Engineer: A methionine in a proline-rich loop marks this site on MazF, the toxin of a bacterial toxin–antitoxin pair. Our binder is a nanobody.

The target sequence is: MNHLVQFDVVKVPFPFTELPFMKRRPAVVLSDAAAFQFSAGEGKRVLAMITSSKHKPWPLDTHLSSLKDAGLSQDSLIRLKIFTLDESLILAKIGALSRKDRATLSANLAKLFALEKNA

The starting nanobody is: QVQLQESGGGLVQPGGSLRLSCAASGRGYGIIFIGWFRQAPGKGREFVASINRVVEKIDYTDSVKGRFTISRDNAKNTMYLQMNNLKPEDTATYYCARSTSLSWKLRLEDVDHWGQGTQVTVSS

Here is the predicted structure of the unmutated complex.
């Protein structure tokens, strides 16, 4: 796997507990590799799920403005369903967020964690 | 390209112990399962033990539960099978296996990569 950076869009195995099998799902890398370093062979990434815009909305969903940059073909959003995964389980890089989508996601993450209120 | 190399097989008396190792030559992307199968002469390969790396679940075939322990060392890219209280019916060629399958259990038909095998012989 090539070096993954924050805001890359990837495919991951995701264990939906209500299904009889895991699915390959798109996700966006949230963690900064420089800030979140591991020993060789133990690398992990923090990710957020990407899902269809057809589902019931959550607060702070980031609707993607550029599907092409993200390597996606259907109206999609980034949902703050955040998880950590061993980087060797990341199946493929399929794109990266546009500059606009990075800005929107970053603002939503700041709201999620109340970063300005806790400064 | 992932290559798998088993070691640690041998001849042992009933009640004895062996530890098998499986070293991988590369990390390999998307490896969901790592595990062990075995094949006695004249029989098919049968499931022994596995780790699902996404949910960190370990499964064993019934005949080895309580006697065998599968484990891994991420830093060494190596998987182990500790075999205790060995019985003559454990005699087989043991193969390490890896799979990209999204199933909840590792099945024979889902294995993508096999090792070459290591012989375990349990005899009085």
């Amino acid at each position: 796997m090539n070096h993954l950076v924050q805001f890359d869009v990837v495919k991951v195995p995701f264990p939906f507990t209500e299904l009889p099998f895991m699915k390959r799902r798109p996700a966006v890398v949230l963690s900064d590799a420089a800030a979140f370093q591991f020993s060789a062979g133990e690398g992990k990434r923090v990710l957020a799920m990407i899902t269809s815009s057809k589902h019931k909305p959550w607060p702070l969903d980031t609707h993607l403005s550029s599907l092409k940059d993200a390597g996606l073909s259907q109206d999609s959003l980034i949902r703050l369903k955040i998880f950590t995964l061993d980087e060797s389980l990341i199946l493929a890089k399929i794109g990266a967020l546009s500059r606009k989508d990075r800005a929107t996601l970053s603002a939503n993450l700041a709201k999620l964690f109340a970063l300005e209120k806790n400064a | 390209q992932v290559q798998l190399q088993e070691s640690g097989g041998g001849l042992v008396q009933p009640g004895g112990s062996l530890r098998l190792s499986c070293a991988a030559s590369g990390r390999g992307y998307g490896i969901i399962f790592i595990g062990w199968f075995r094949q006695a002469p004249g029989k098919g390969r049968e499931f022994v033990a596995s780790i699902n790396r996404v949910v960190e679940k370990i499964d064993y075939t019934d005949s080895v539960k309580g006697r065998f322990t599968i484990s891994r060392d991420n830093a060494k890219n190596t998987m182990y099978l500790q075999m205790n209280n060995l019985k003559p019916e454990d005699t087989a060629t043991y193969y390490c296996a890896r799979s990209t399958s999204l199933s909840w259990k590792l099945r024979l038909e889902d294995v993508d990569h096999w090792g070459q095998g290591t012989q375990v012989t349990v005899s009085s």

Analyst: Every structure and binding effect here is computed, not measured. Numbering runs sequentially along each chain, with no antibody scheme. That methionine is target Met22, and the nanobody's binding loops, CDR1 to CDR3, are modelled around it and the nearby stretch from Asp86 to Leu89.

Engineer: Each substitution goes into the working design, the best nanobody so far. Would you expect threonine 100 to serine to destabilise the complex? This CDR3 threonine just grazes target Arg24.

Analyst: No, the complex is predicted to be stabilised, and this mutant becomes the working design. Ser100 brushes target Leu91, which binder Ile32 now packs against. Binder Trp104 loses contact with target Pro15, Leu19 and Met22. These mixed changes don't clearly explain the gain.

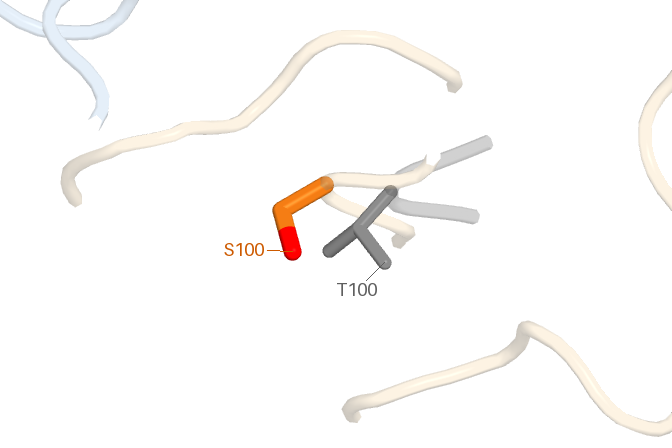
Threonine 100 to serine, with the old side chain gray and the new one orange; target residues, blue in close-ups, are too distant to appear here. Dashes in these pictures mark polar contacts in a single prediction; the text goes by what most predictions agree on, which may be fewer bonds.

Engineer: Binder Leu102 lies against target Met22, Lys23, Arg24 and Leu91, and its backbone hydrogen-bonds to that of Met22. Does leucine 102 to tyrosine give better affinity than the working design has?

Analyst: No, predicted affinity is far poorer. The mutant can't be placed reliably on the target, so its contacts are unknown. A long, rigid ring may not fit where leucine does.

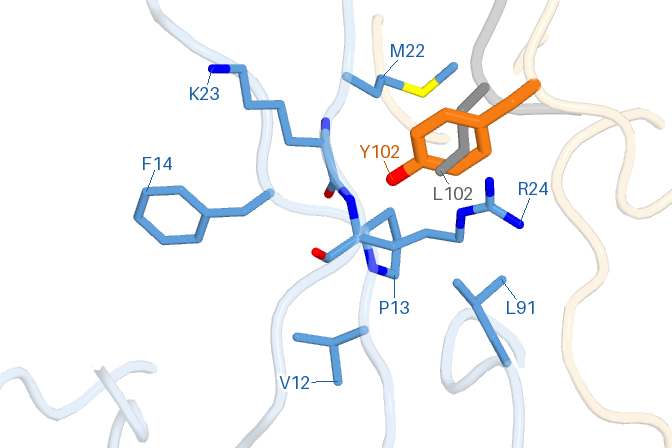
Leucine 102 to tyrosine, with target residues including Met22, Lys23, Arg24 and Leu91.

Engineer: In CDR1, Ile32 nestles among target Pro13, Met22, Leu89 and Leu91. Tell me plainly whether isoleucine 32 to tyrosine helps or harms binding.

Analyst: It harms predicted binding greatly. Tyr32 keeps Pro13 and Leu89 but loses Met22 and Leu91, and binder Leu102 also comes away from Leu91. The bulky, polar-tipped ring probably disrupts a compact hydrophobic cluster.

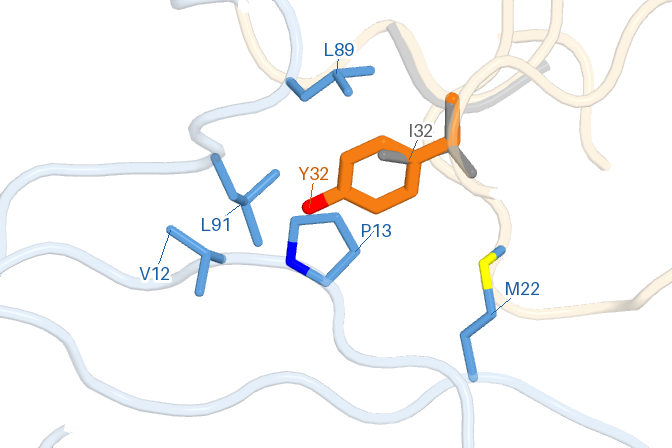
Isoleucine 32 to tyrosine, among target Val12, Pro13, Met22, Leu89 and Leu91.

Engineer: Is tyrosine 29 to valine neutral for binding? In the working design, this CDR1 ring rests on target Leu4 and Glu87.

Analyst: No, it's predicted to be detrimental. Val29 meets target Met1 instead, and binder Leu102 loses target Leu91, although binder Trp104 recovers the contacts it had lost. Valine may be too short to cover the ring's patch.

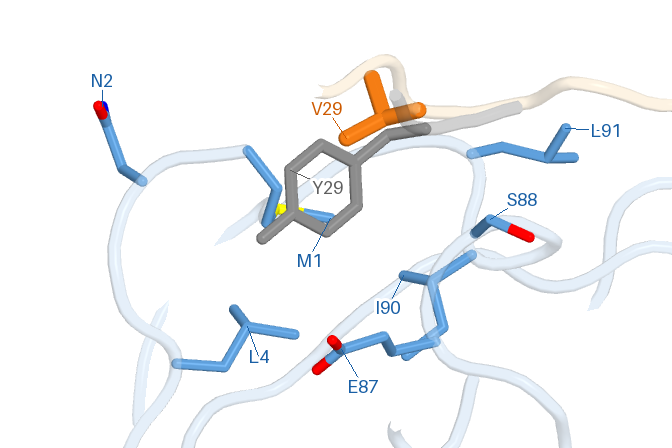
Tyrosine 29 to valine, with target residues including Met1, Leu4 and Glu87.

Engineer: Does binding get worse or better with leucine 102 to phenylalanine? That's the CDR3 leucine against target Met22, Lys23, Arg24 and Leu91.

Analyst: Worse, by the prediction. Phe102 keeps those neighbours and adds target Pro13, but the backbone hydrogen bond to Met22 goes, and binder Ile32 loses Leu91. The ring seems to crowd the cluster even without tyrosine's hydroxyl.

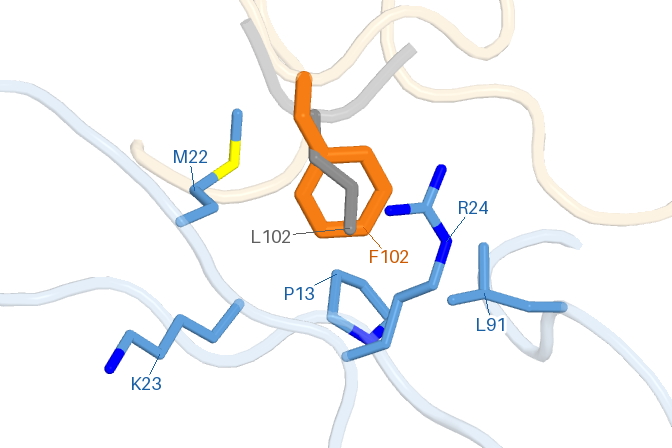
Leucine 102 to phenylalanine, beside target Pro13, Met22, Lys23, Arg24 and Leu91.

Engineer: Arg53 in CDR2 forms a salt bridge with target Asp86, hydrogen-bonds to Ser88 and leans on Leu89. True or false: arginine 53 to leucine would boost affinity.

Analyst: False; computed affinity drops sharply. Leu53 only skims Leu89. Its side chain has neither a charge nor a hydrogen-bond donor, so losing the polar pairing is the likely cost.

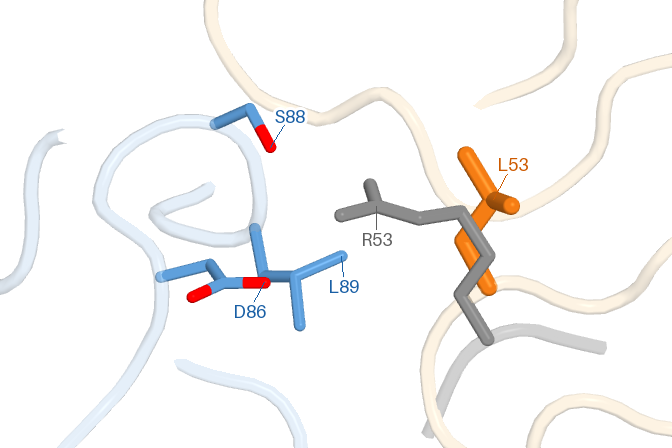
Arginine 53 to leucine, facing target Asp86, Ser88 and Leu89.

Engineer: Would you expect leucine 102 to isoleucine to destabilise the complex, given that this binder leucine contacts target Met22, Lys23, Arg24 and Leu91?

Analyst: No, predicted stability stays about the same, and the working design keeps leucine. Ile102 holds Met22, Lys23 and Arg24 without the Leu91 contact or the backbone hydrogen bond. That suggests the bond is dispensable, and that the rings suffer from their size or shape.

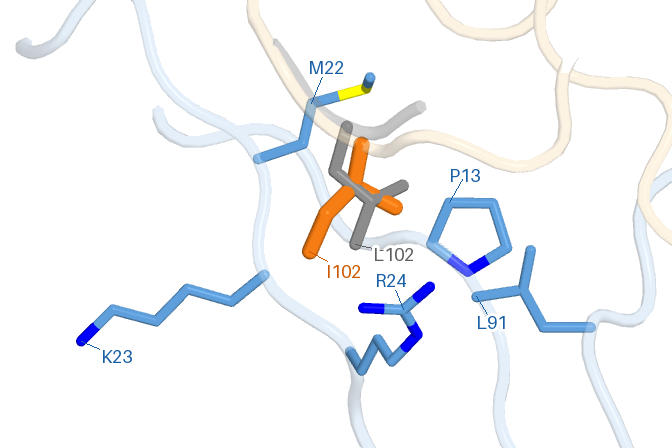
Leucine 102 to isoleucine, beside target Pro13, Met22, Lys23, Arg24 and Leu91.

Engineer: Gly28 in CDR1 makes only glancing contact with target Ser88. Is glycine 28 to asparagine a neutral change?

Analyst: No, it's detrimental to modelled binding. Asn28 touches Ser88 just as lightly. Despite some gains elsewhere, binder Tyr29 loses target Glu87, and binder Gly30 loses its backbone hydrogen bond to target Ile90. Glycine's flexibility may let the loop position those neighbours.

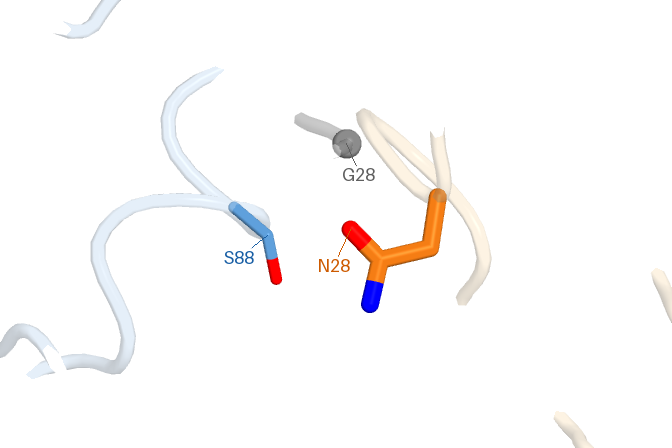
Glycine 28 to asparagine, near target Ser88.

Engineer: Can you tell me whether binding gets worse or better with asparagine 52 to aspartate? This CDR2 residue scarcely reaches target Met22.

Analyst: Much worse, the prediction says. No dependable bound arrangement emerges, so contacts can't explain it. Aspartate is similar in size, so its negative charge or missing hydrogen-bond donor may be responsible.

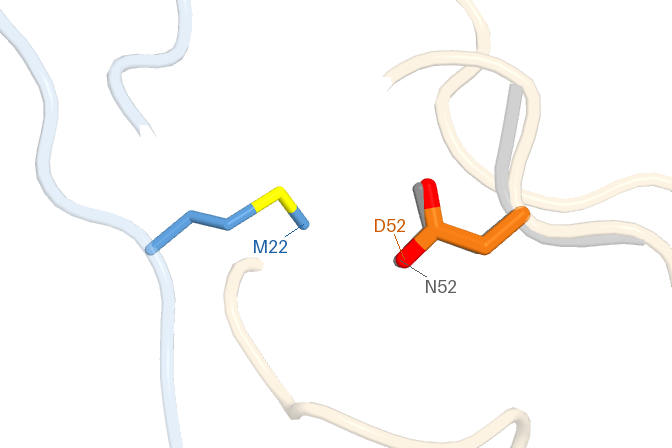
Asparagine 52 to aspartate, laid onto the earlier design's pose near target Met22.

Engineer: Binder Val55 sits against target Pro15. True or false: valine 55 to leucine would boost affinity.

Analyst: False; predicted affinity stays about level, so valine remains. Leu55 contacts target Met22 instead, while binder Val54 picks up target Leu89. It looks like an even trade of hydrophobic contact.

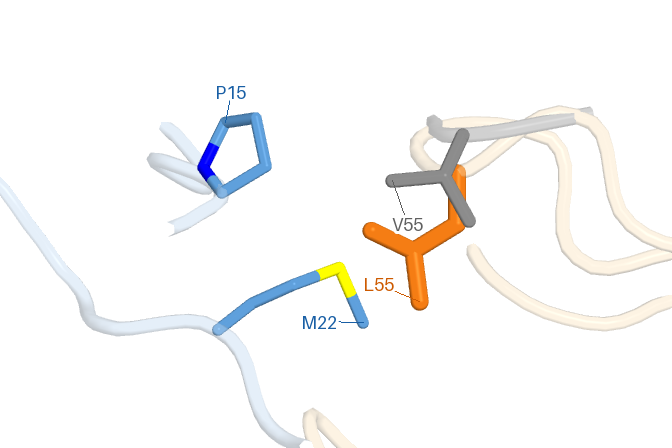
Valine 55 to leucine, with target Pro15 and Met22.

Engineer: Ser103 in CDR3 lightly brushes target Pro20, Phe21 and Met22. Would you expect serine 103 to threonine to destabilise the complex?

Analyst: No, computed stability hardly changes, and serine stays. Thr103 grazes only Met22. Binder Trp104 gains hydrogen bonds to the target backbone at Leu19 and Pro20, while binder Ile32 loses Met22. Those changes may offset each other.

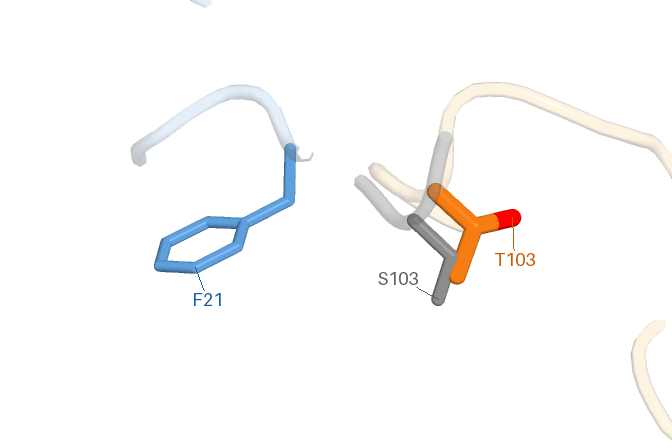
Serine 103 to threonine, near target Phe21.

Engineer: In the working design, Trp104 rests on target Pro20, and their backbones share a hydrogen bond. Does tryptophan 104 to tyrosine give better affinity?

Analyst: Yes, predicted affinity is better, and Tyr104 joins Ser100 in the working design. It lies against target Pro20, Phe21 and Met22, and hydrogen-bonds to the backbone of Phe16 in place of Pro20. The smaller ring probably fits this loop more closely, with a hydroxyl suited to its backbone.

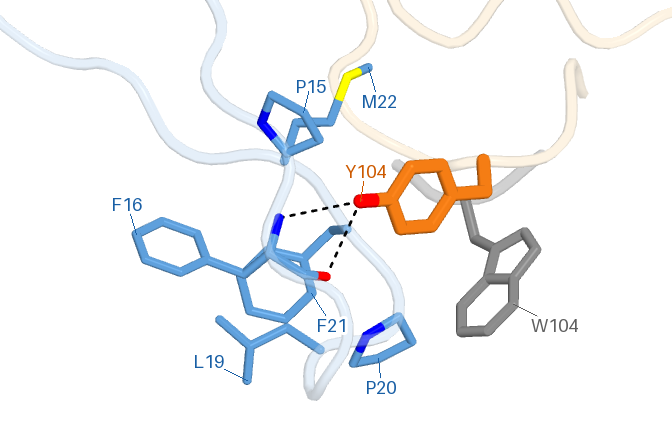
Tryptophan 104 to tyrosine, with target residues including Phe16, Pro20, Phe21 and Met22.

Engineer: Val54 in CDR2 tucks against target Pro13, Pro15 and Met22. Tell me plainly whether valine 54 to arginine helps or harms.

Analyst: It harms predicted binding severely, leaving no trustworthy placement on the target. A long, charged side chain presumably fits badly among those nonpolar residues.

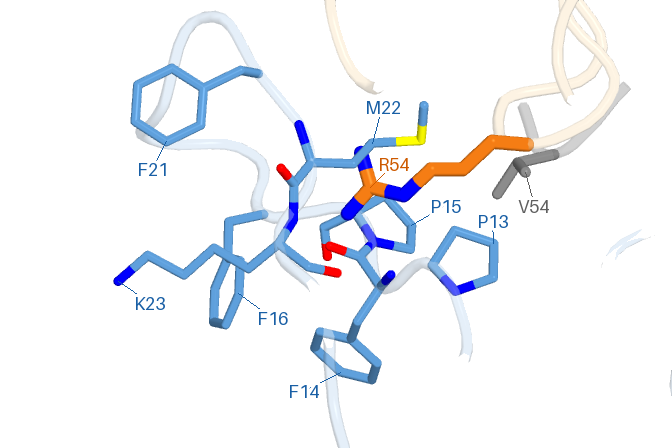
Valine 54 to arginine, laid onto the earlier design's pose, with target residues including Pro13, Pro15 and Met22.

Engineer: Is valine 54 to isoleucine neutral, starting from the same contacts with target Pro13, Pro15 and Met22?

Analyst: No, it's predicted to be strongly detrimental. Ile54 keeps those contacts and adds target Leu89, while binder Val55 loses Pro15. That hardly explains so large an effect, since the Leu55 mutant loses Pro15 harmlessly. The space may be too tight for even one more carbon.

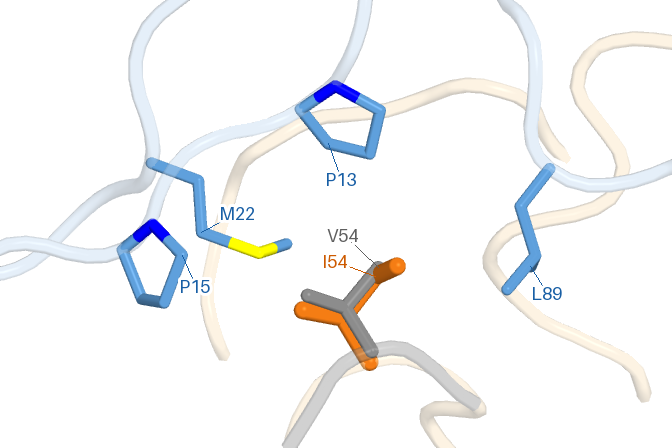
Valine 54 to isoleucine, among target Pro13, Pro15, Met22 and Leu89.

Engineer: With Tyr104 in the binder, does binding get worse or better with leucine 102 to tyrosine? The leucine still contacts target Met22, Lys23, Arg24 and Leu91, with its backbone bond to Met22.

Analyst: Far worse again, as modelled. This time Tyr102 keeps those neighbours but lacks the backbone bond. Binder Tyr104 loses its hydrogen bond to target Phe16, and binder Ile31 stops packing against target Ser88. Accommodating the ring seems to disturb other parts of the interface.

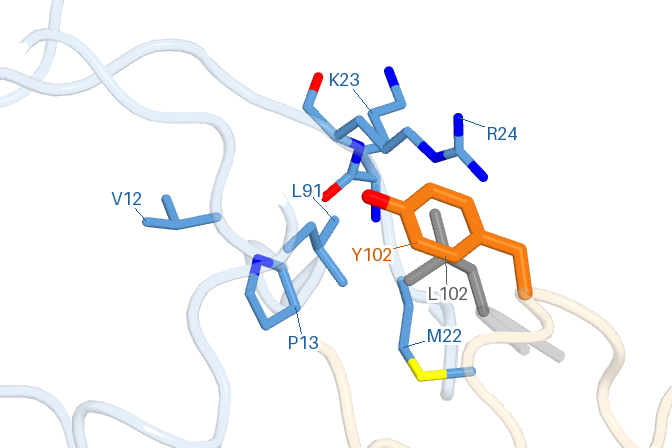
Leucine 102 to tyrosine, with target Val12, Pro13, Met22, Lys23, Arg24 and Leu91.

Engineer: Binder Arg53 still engages target Asp86, Ser88 and Leu89. True or false: arginine 53 to glycine would boost affinity.

Analyst: False; expected affinity goes down. Gly53 has only faint contact with Leu89, which binder Val54 now packs against. As with leucine here, the missing salt bridge and hydrogen bond are the probable cause.

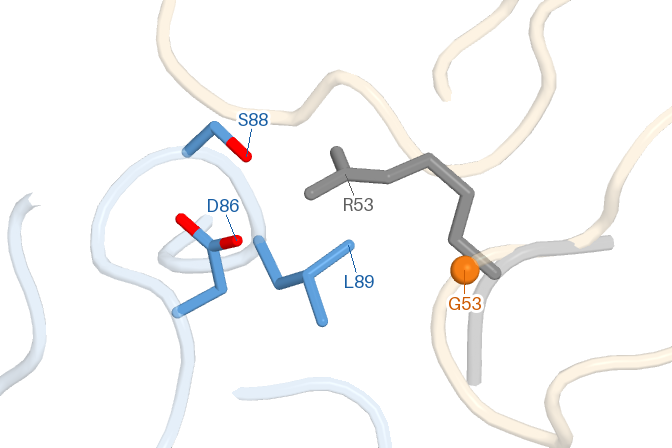
Arginine 53 to glycine, facing target Asp86, Ser88 and Leu89.

Engineer: Which design comes out best overall?

Analyst: The one carrying threonine 100 to serine and tryptophan 104 to tyrosine. It is predicted to bind far better than the starting nanobody, though confidence in its interface is moderate.

Its sequence is: QVQLQESGGGLVQPGGSLRLSCAASGRGYGIIFIGWFRQAPGKGREFVASINRVVEKIDYTDSVKGRFTISRDNAKNTMYLQMNNLKPEDTATYYCARSSSLSYKLRLEDVDHWGQGTQVTVSS

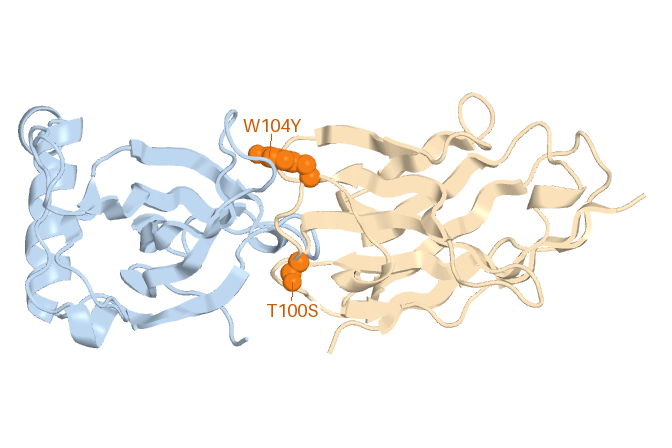
The whole final complex, with the target pale blue, the binder pale orange, and the side chains of binder Ser100 and Tyr104 as orange spheres.

Engineer: So what does this target want from a binder?

Analyst: The predictions favor compact aliphatic side chains on the patch around target Pro13, Pro15, Met22 and Leu91: binder Ile32, Val54, and leucine or isoleucine at 102. They prefer tyrosine to tryptophan at binder 104, against the target loop from Phe16 to Met22, and serine to threonine at 100.

They also favor binder Arg53 paired with target Asp86 and Ser88. In CDR1, they prefer a flexible Gly28 and a broad Tyr29. The final model adds a salt bridge from binder Arg27 to target Glu87, and shows backbone hydrogen bonds from binder Gly30 and Ile31 to target Ser88, though no substitution tests those positions.

Binder positions 55 and 103 tolerate conservative changes. The predictions argue against tyrosine at 32, aromatic rings at 102, enlarging Val54, aspartate at 52 and removing Arg53.